Target, an OB-fold protein from Levilactobacillus: MSLDDFIGNPERYEGKNIKTSGTVSYIQRESDNNTMDYVVLNNSDDSAATVTEIEVEDMHDNHITEGDNITVEGGGLTQTVKLHGKTLKSDIIVDSVIVN

Starting binder, a nanobody (VHH): QVKLEESGGGSVQTGGSLRLTCAASGRTFLIFRMGWFRQAPGKEREFVSGIKWFSGRTGYADSVKGRFTISRDNAKNTVDLQMNSLKPEDTAIYYCAAGSGAGLRDLSARSQYWGQGTQVTVSS

Predicted starting complex, target first:
């Protein structure tokens, strides 16, 4: 599915399996329980973004860094997350990830 | 609310097998991870196995790799733990757990749900 469709309609996909792609624009690696990273994915024209949550093992195993285009599969969630001075309104809890 | 109910526990001799089942009910759309933990007397609860709900990817504690297999049934909202080659060290109360966070082994703190537990006893 398109990242734009998810970002524009996150409530339609809550608890649903989502497979989509985007460009990594920001990674928050710091947490009290260092088991996952917040990874912001931008759409193709950088006009919209969502947060994703990716386990640190997957981040490491796939060598994910800012600027990568990645495909994620996971569950959709509507929530408000504040990262790096921006407010994002959708999330994907990632089950699997690949770098394109 | 998500409710988790375990079944299939019991007593078995060393080398035997048991199959545990956990059934989820209620607001099951909140389940993104599901798995099993265990607690032996006088020990802390420890991760046994877990499954990522959408992809089916699994994780195992080193102590059970190759002997235990976790699987899910999406239609029934259940997970099963097939336990083969059981040892006295596997004796514990086994707890089903579910959550919506990304971490599998710690089932991150958000939306964490637990069953009441089922006893597994492995005699020598």
């Amino acid at each position: 599915m398109s990242l734009d469709d998810f970002i524009g309609n996150p409530e339609r996909y809550e608890g649903k399996n989502i497979k989509t792609s985007g460009t990594v624009s920001y990674i928050q690696r710091e947490s009290d329980n260092n088991t996952m990273d917040y990874v912001v994915l931008n759409n193709s024209d950088d006009s919209a973004a969502t947060v994703t949550e990716i386990e640190v093992e997957d981040m490491h195993d796939n060598h994910i860094t800012e600027g990568d285009n990645i495909t994620v599969e996971g569950g959709g969630l509507t929530q408000t997350v504040k990262l790096h001075g921006k407010t994002l309104k959708s999330d994907i809890i990632v089950d699997s990830v690949i770098v394109n | 609310q998500v409710k988790l109910e375990e079944s299939g526990g019991g007593s078995v001799q060393t080398g035997g097998s048991l199959r545990l089942t956990c059934a989820a009910s209620g607001r099951t759309f909140l389940i993104f991870r599901m798995g099993w933990f265990r607690q032996a007397p006088g020990k802390e609860r420890e991760f046994v196995s877990g499954i990522k709900w959408f992809s089916g990817r699994t994780g195992y504690a080193d102590s059970v790799k190759g002997r235990f297999t976790i699987s899910r049934d999406n239609a029934k909202n259940t997970v099963d733990l097939q336990m083969n080659s059981l040892k006295p060290e596997d004796t514990a109360i086994y707890y089903c757990a579910a959550g919506s966070g990304a971490g599998l082994r710690d089932l991150s703190a958000r939306s964490q749900y637990w069953g009441q537990g089922t006893q597994v006893t492995v005699s020598s």

The site lay mostly on the target's strands, where a nonpolar, glycine-rich patch (G15, G74, G75, L77, I93) was accompanied by acidic residues (E53, E55, D95 and the helical D58). Binder F32 in CDR1 and F54 in CDR2 covered the patch. Salt bridges joined binder R33 to target D95, K52 to E55 and D58, R57 to D58, and R110 to E53.

Residues are numbered sequentially along each chain, not by an antibody scheme. All structures and effects on binding were computed, and none was measured in a laboratory. Each mutant was compared with the baseline, the best design up to that point.

## Mutant 1: F29Y, F32Y, F54L

Carrying F29Y, F32Y and F54L, the binder was predicted to bind far worse than the starting design. It could no longer be placed confidently on the target. Binder F29 had only grazed target G15, whereas F32 and F54 covered the nonpolar patch, making their swaps the likelier, though unproven, causes.

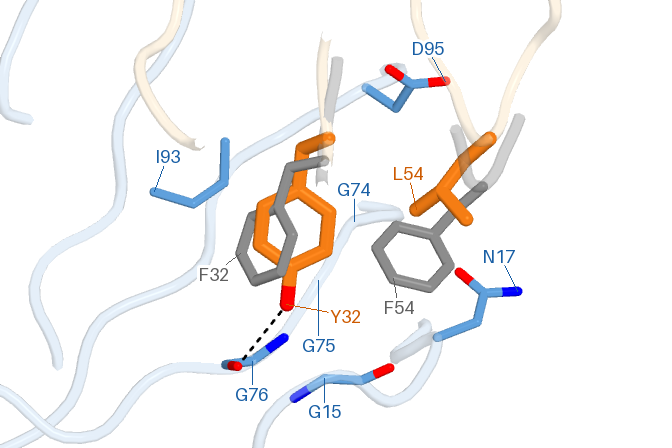
F32Y and F54L, with old side chains in gray, new ones in orange, and target residues including G15, G75 and D95 in blue. Here and below, any dashes link polar atoms that lie close in one sampled model; a bond that most other predictions lack is treated as absent in the text.

## Mutant 2: R33Q, L104I

R33Q and L104I on the binder lowered predicted binding, and the pose became uncertain. R33 had paired with target D95 and hydrogen-bonded to the V94 backbone, while binder L104 met target E55 through a backbone hydrogen bond. Neutral glutamine cannot form a salt bridge, which may have mattered, but the swaps were not separated.

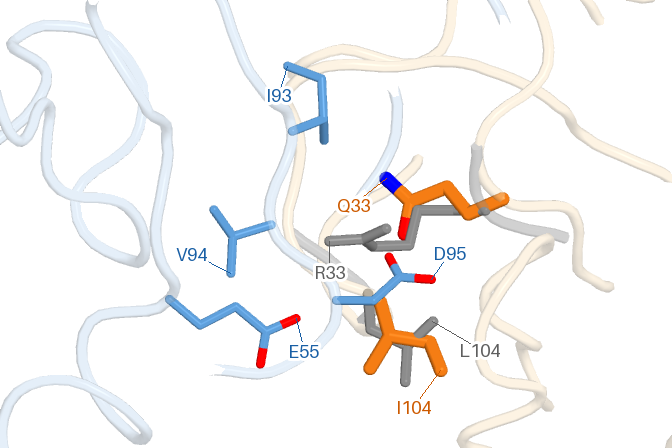
R33Q and L104I with target E55, I93, V94 and D95.

## Mutant 3: F32W

What F32W did to modelled binding was to reduce it sharply. The phenylalanine had rested against target G15, G75, L77 and I93, but no reliable complex emerged with tryptophan. The larger indole probably did not fit that space.

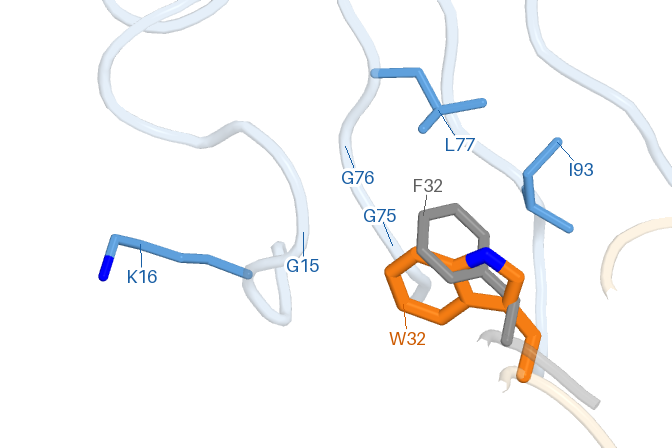
F32W with target G15, G75, L77 and I93.

## Mutant 4: S111G

As for S111G in CDR3, it was predicted to help binding, and it entered the baseline. Neither residue touched the target steadily, and binder D106 stopped packing against target T35, so the contacts did not explain the gain. Glycine may have let the loop settle into a more favorable shape.

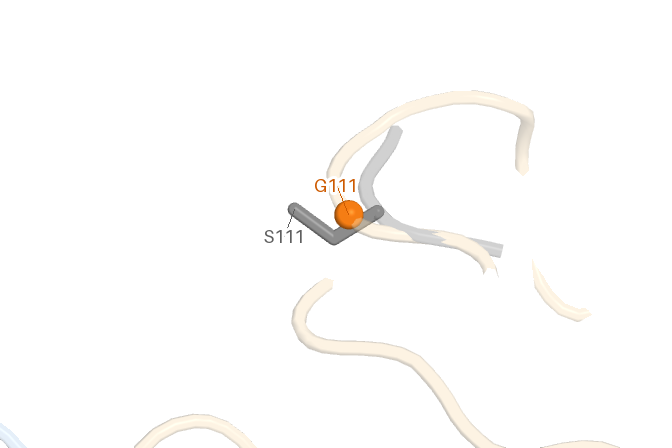
S111G, with no target residue close enough to be drawn.

## Mutant 5: F54Y

For F54Y, computed affinity was far below the new baseline, and no dependable pose was found. F54 had lain against target G15, K16, N17, G74, G75 and D95. Tyrosine adds only a hydroxyl, suggesting that this surface lacked either room or a hydrogen-bond partner for it.

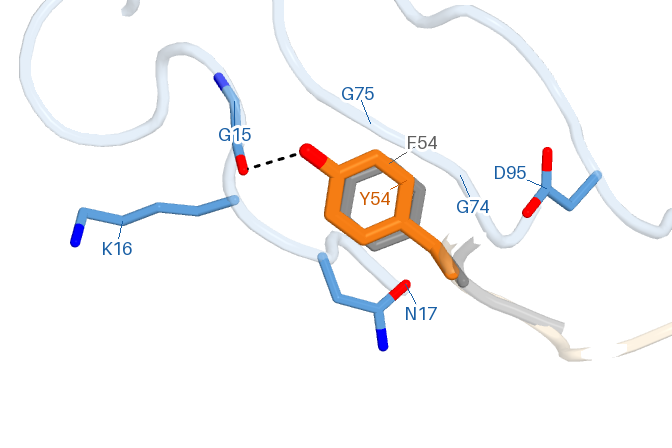
F54Y with target G15, K16, N17, G74, G75 and D95.

## Mutant 6: F29S, I31V, S100T

With F29S, I31V and S100T, engagement was predicted to strengthen, and all three swaps joined S111G in the baseline. In CDR3, S100 had only brushed target L77 and I93, whereas threonine, with its extra methyl group, packed against L77. In CDR1, F29 had by then settled on target E14 and G15, but serine merely grazed G15, and neither I31 nor V31 made steady contact. Binder F32 also lost target G76, and F54 lost G15. The new nonpolar contact may have helped, though no swap could be credited alone.

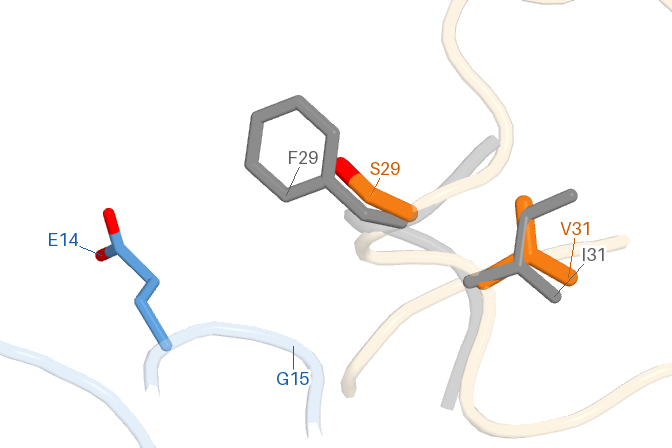
F29S and I31V with target E14 and G15.

## Mutant 7: F32Y, R33M, R57S

Carrying F32Y, R33M and R57S, the binder was severely impaired in predicted binding and had no trustworthy pose. The swaps removed the charges that paired with target D95 and D58 and added a hydroxyl to the ring facing target L77 and I93. Any of these could have contributed.

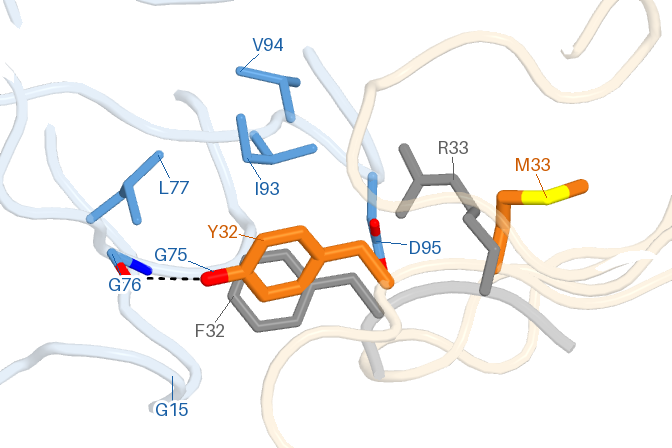
F32Y and R33M with target G75, L77, I93, V94 and D95.

## Mutant 8: K52N, F54T

K52N and F54T brought modelled binding far below the baseline, leaving the complex uncertain. Asparagine lacks the reach and charge with which K52 bridged target E55 and D58, and threonine offers little of the surface that F54 laid over target G74 and G75. Both losses plausibly counted.

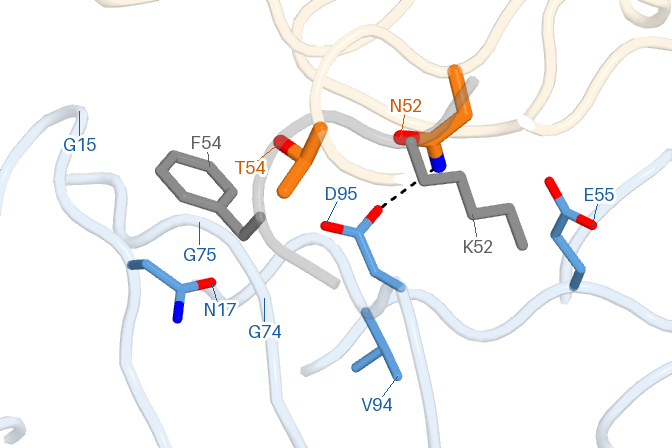
F54T and K52N with target N17, E55, G74, G75 and D95.

## Mutant 9: A102Y

The predicted effect of A102Y was a large reduction in binding. This CDR3 alanine had nestled against target M36 and E53, whereas tyrosine kept M36 but touched target N33 instead of E53. The ring was probably too bulky for the spot that the methyl group had occupied.

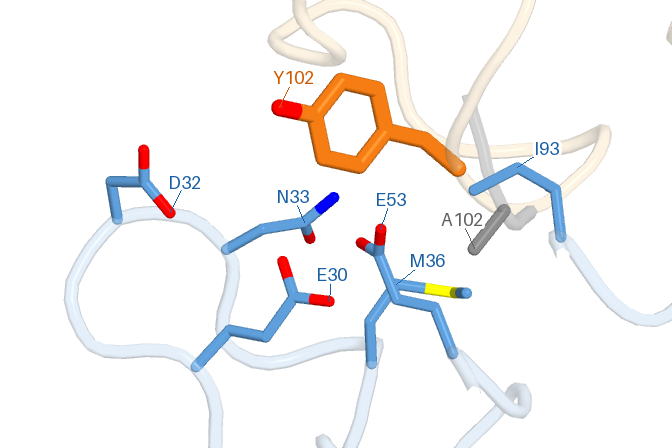
A102Y with target E30, N33, M36 and E53.

## Mutant 10: L104F

L104F, for its part, was predicted to hurt binding. Its backbone hydrogen bond with target E55 survived, and binder F54 regained target G15. The new ring found no packing partner on the target, but the contacts gave no clear reason for the decline.

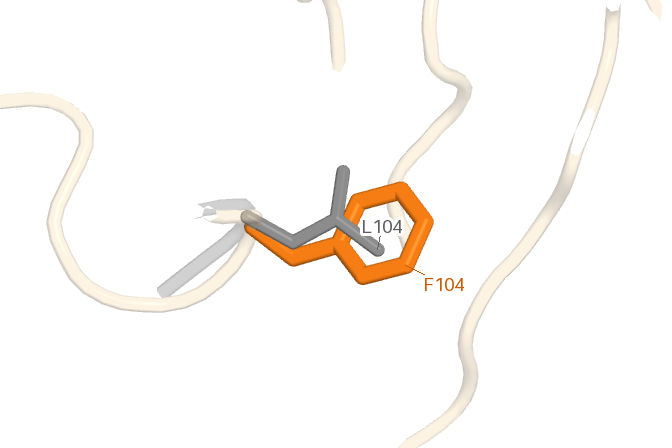
L104F, with no target residue near enough to be drawn.

## Mutant 11: S55Y, T100V

For S55Y with T100V, computed affinity fell steeply. The tyrosine kept serine's contacts with target D95 and added N17, E73 and G74, while V100 lost target L77 and only skimmed I93. Elsewhere, binder R27 gained a salt bridge to target E14, but K52 lost its bridge to D58. Packing by binder F32 shifted from target G15 to G76, and that by F54 from D95 to G15. The new contacts apparently came at the expense of better ones, though either swap could have been responsible.

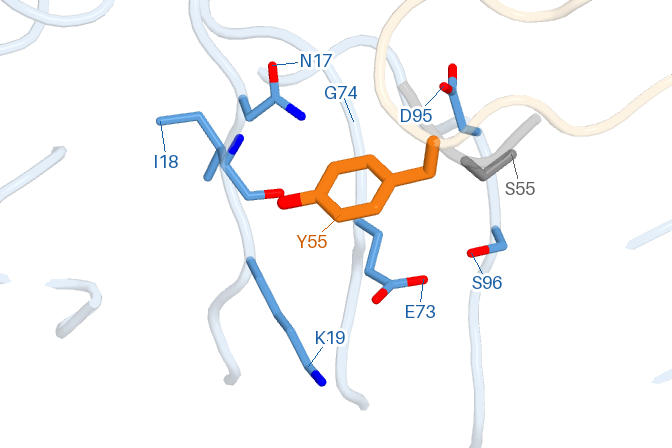
S55Y with target N17, E73, G74 and D95.

## Mutant 12: K52I

The K52I mutant's engagement was predicted to fade markedly, and its placement was unreliable. Lysine had formed salt bridges with target E55 and D58 and a hydrogen bond to the D95 backbone. An isoleucine side chain can make none of these, so this single swap suggested that the acidic cluster needed a positive partner.

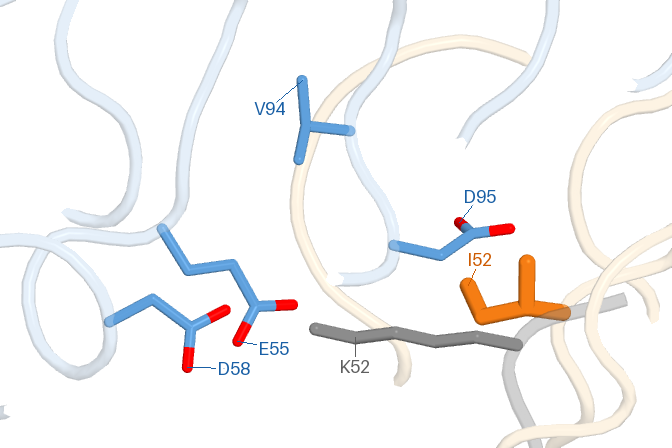
K52I with target E55, D58, V94 and D95.

## Mutant 13: S55G, G101F, L104D

Carrying S55G, G101F and L104D, the binder was expected to bind far more weakly, and it found no convincing pose. Glycine removed a side chain beside target D95, phenylalanine added bulk where G101 had grazed target I93, and aspartate put negative charge on a residue bonded to target E55. Their separate costs remained unknown.

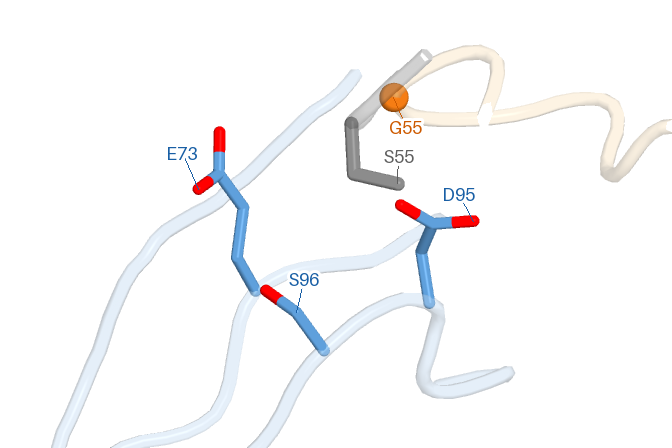
S55G with target E73, D95 and S96.

## Mutant 14: F54I

F54I on the binder sent predicted binding far down. Isoleucine retained target N17, G74 and D95, including the backbone hydrogen bond, and reached E73, but lost K16 and G75. Binder T100 also left target L77. A branched chain probably could not lie over the glycines as a flat ring had.

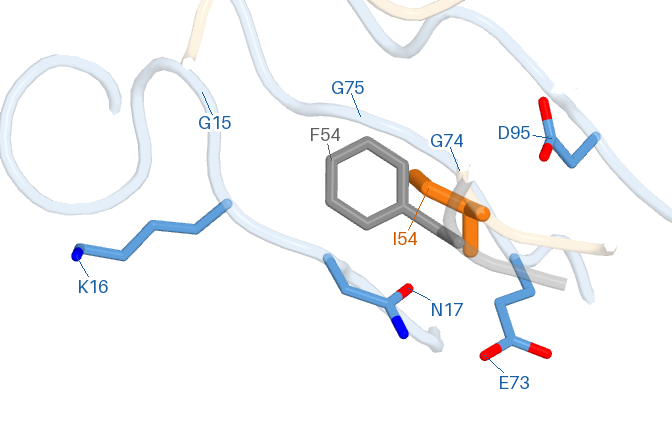
F54I with target K16, N17, E73, G74, G75 and D95.

## Mutant 15: S29R, R33S, L104N

What S29R, R33S and L104N did together was to reduce modelled binding greatly, with no secure pose remaining. S29 had scarcely met target G15, and L104 had relied on a backbone bond to target E55. Losing the bridge from R33 to target D95 was thus a plausible cause, though not an isolated one.

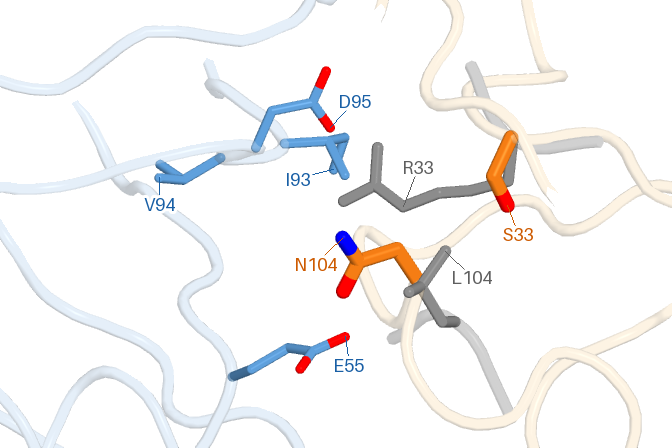
R33S and L104N with target E55, I93, V94 and D95.

## Mutant 16: G103A, Q112G

As for G103A with Q112G, the pair was predicted to help binding, and both CDR3 swaps entered the baseline. G103 had hardly reached target E55, whereas alanine packed against it. Binder position 112 made no steady contact before or after. The added methyl may have filled a small gap, although Q112G could also have acted through loop shape.

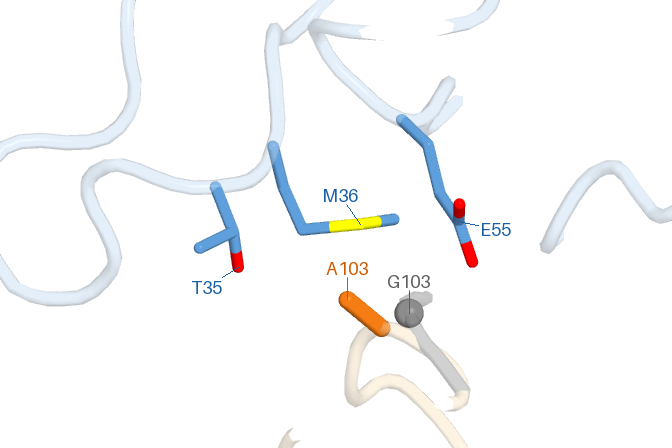
G103A with target T35, M36 and E55.

## Mutant 17: F54V

For F54V, computed affinity dropped far below the updated baseline. Valine kept target N17, G74 and the backbone hydrogen bond with D95, but no longer packed against K16, G75 or D95. Binder F32 and T100 both lost target L77, suggesting that the ring had also helped seat the other loops.

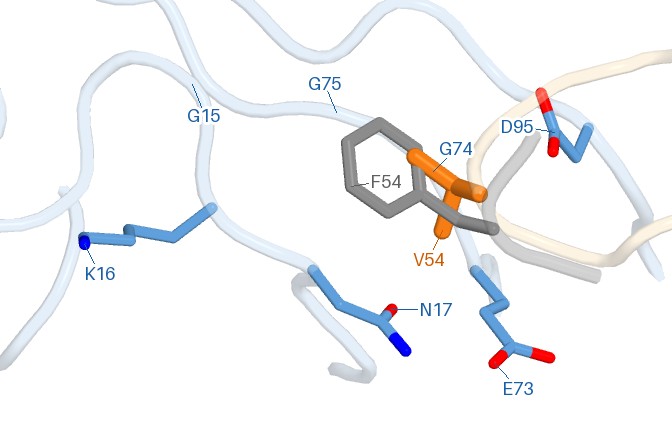
F54V with target K16, N17, G74, G75 and D95.

## Mutant 18: F32V, T100N

With F32V and T100N, engagement was predicted to weaken greatly. Valine retained only target I93, giving up G15, G75 and L77, and asparagine merely brushed L77 and I93. Binder F54 and R57 lost packing against target D95 and S96, respectively. New salt bridges from binder R27 and R33 to target E14 and E55 apparently could not offset the thinner coverage of the nonpolar patch.

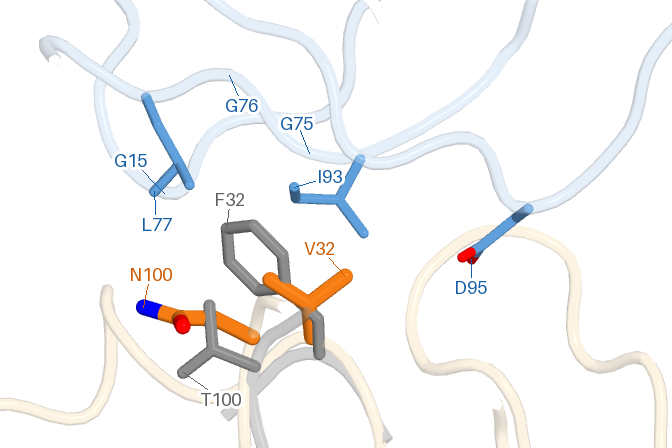
F32V and T100N with target G15, G75, L77 and I93.

## The resulting design and the target's preferences

The best design carried F29S, I31V, S100T, G103A, S111G and Q112G. It was predicted to bind far better than the start, with a confidently modelled interface.

Its sequence: QVKLEESGGGSVQTGGSLRLTCAASGRTSLVFRMGWFRQAPGKEREFVSGIKWFSGRTGYADSVKGRFTISRDNAKNTVDLQMNSLKPEDTAIYYCAAGTGAALRDLSARGGYWGQGTQVTVSS

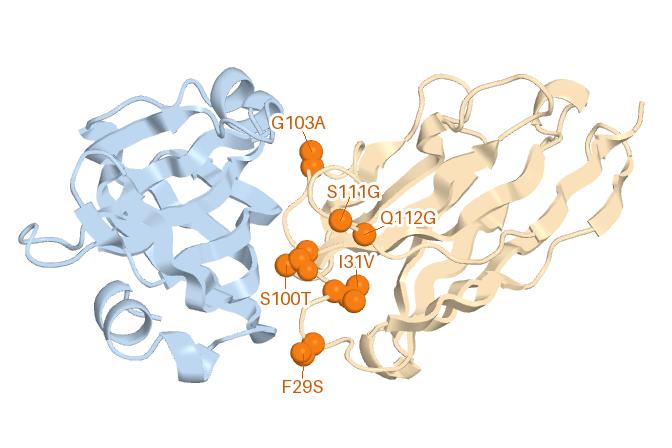
The final complex, with the target in pale blue, the binder in pale orange, and side chains that differ from the start as orange spheres.

The predictions favored phenylalanine at binder positions 32 and 54, over the target's glycine-rich patch. Single swaps argued against tryptophan at 32 and against tyrosine, isoleucine or valine at 54, so neither aromaticity nor hydrophobicity alone seemed sufficient. They also favored positive side chains facing the target's acids, most clearly binder K52 opposite E55 and D58. Binder R33 and R57 were changed only alongside other residues, and R110, which paired with target E53, was never varied.

Around this core, the predictions favored small changes to the binder: glycine at 111 and, as parts of combined swaps, threonine at 100 against target L77 and alanine at 103 against target E55. The best design also kept the backbone hydrogen bonds from binder positions 54 and 55 to target D95 and from 104 to E55. The predictions disfavored bulky rings at binder positions 102 and 104, loss of the charges facing the acidic cluster, and every tested replacement of F32 or F54.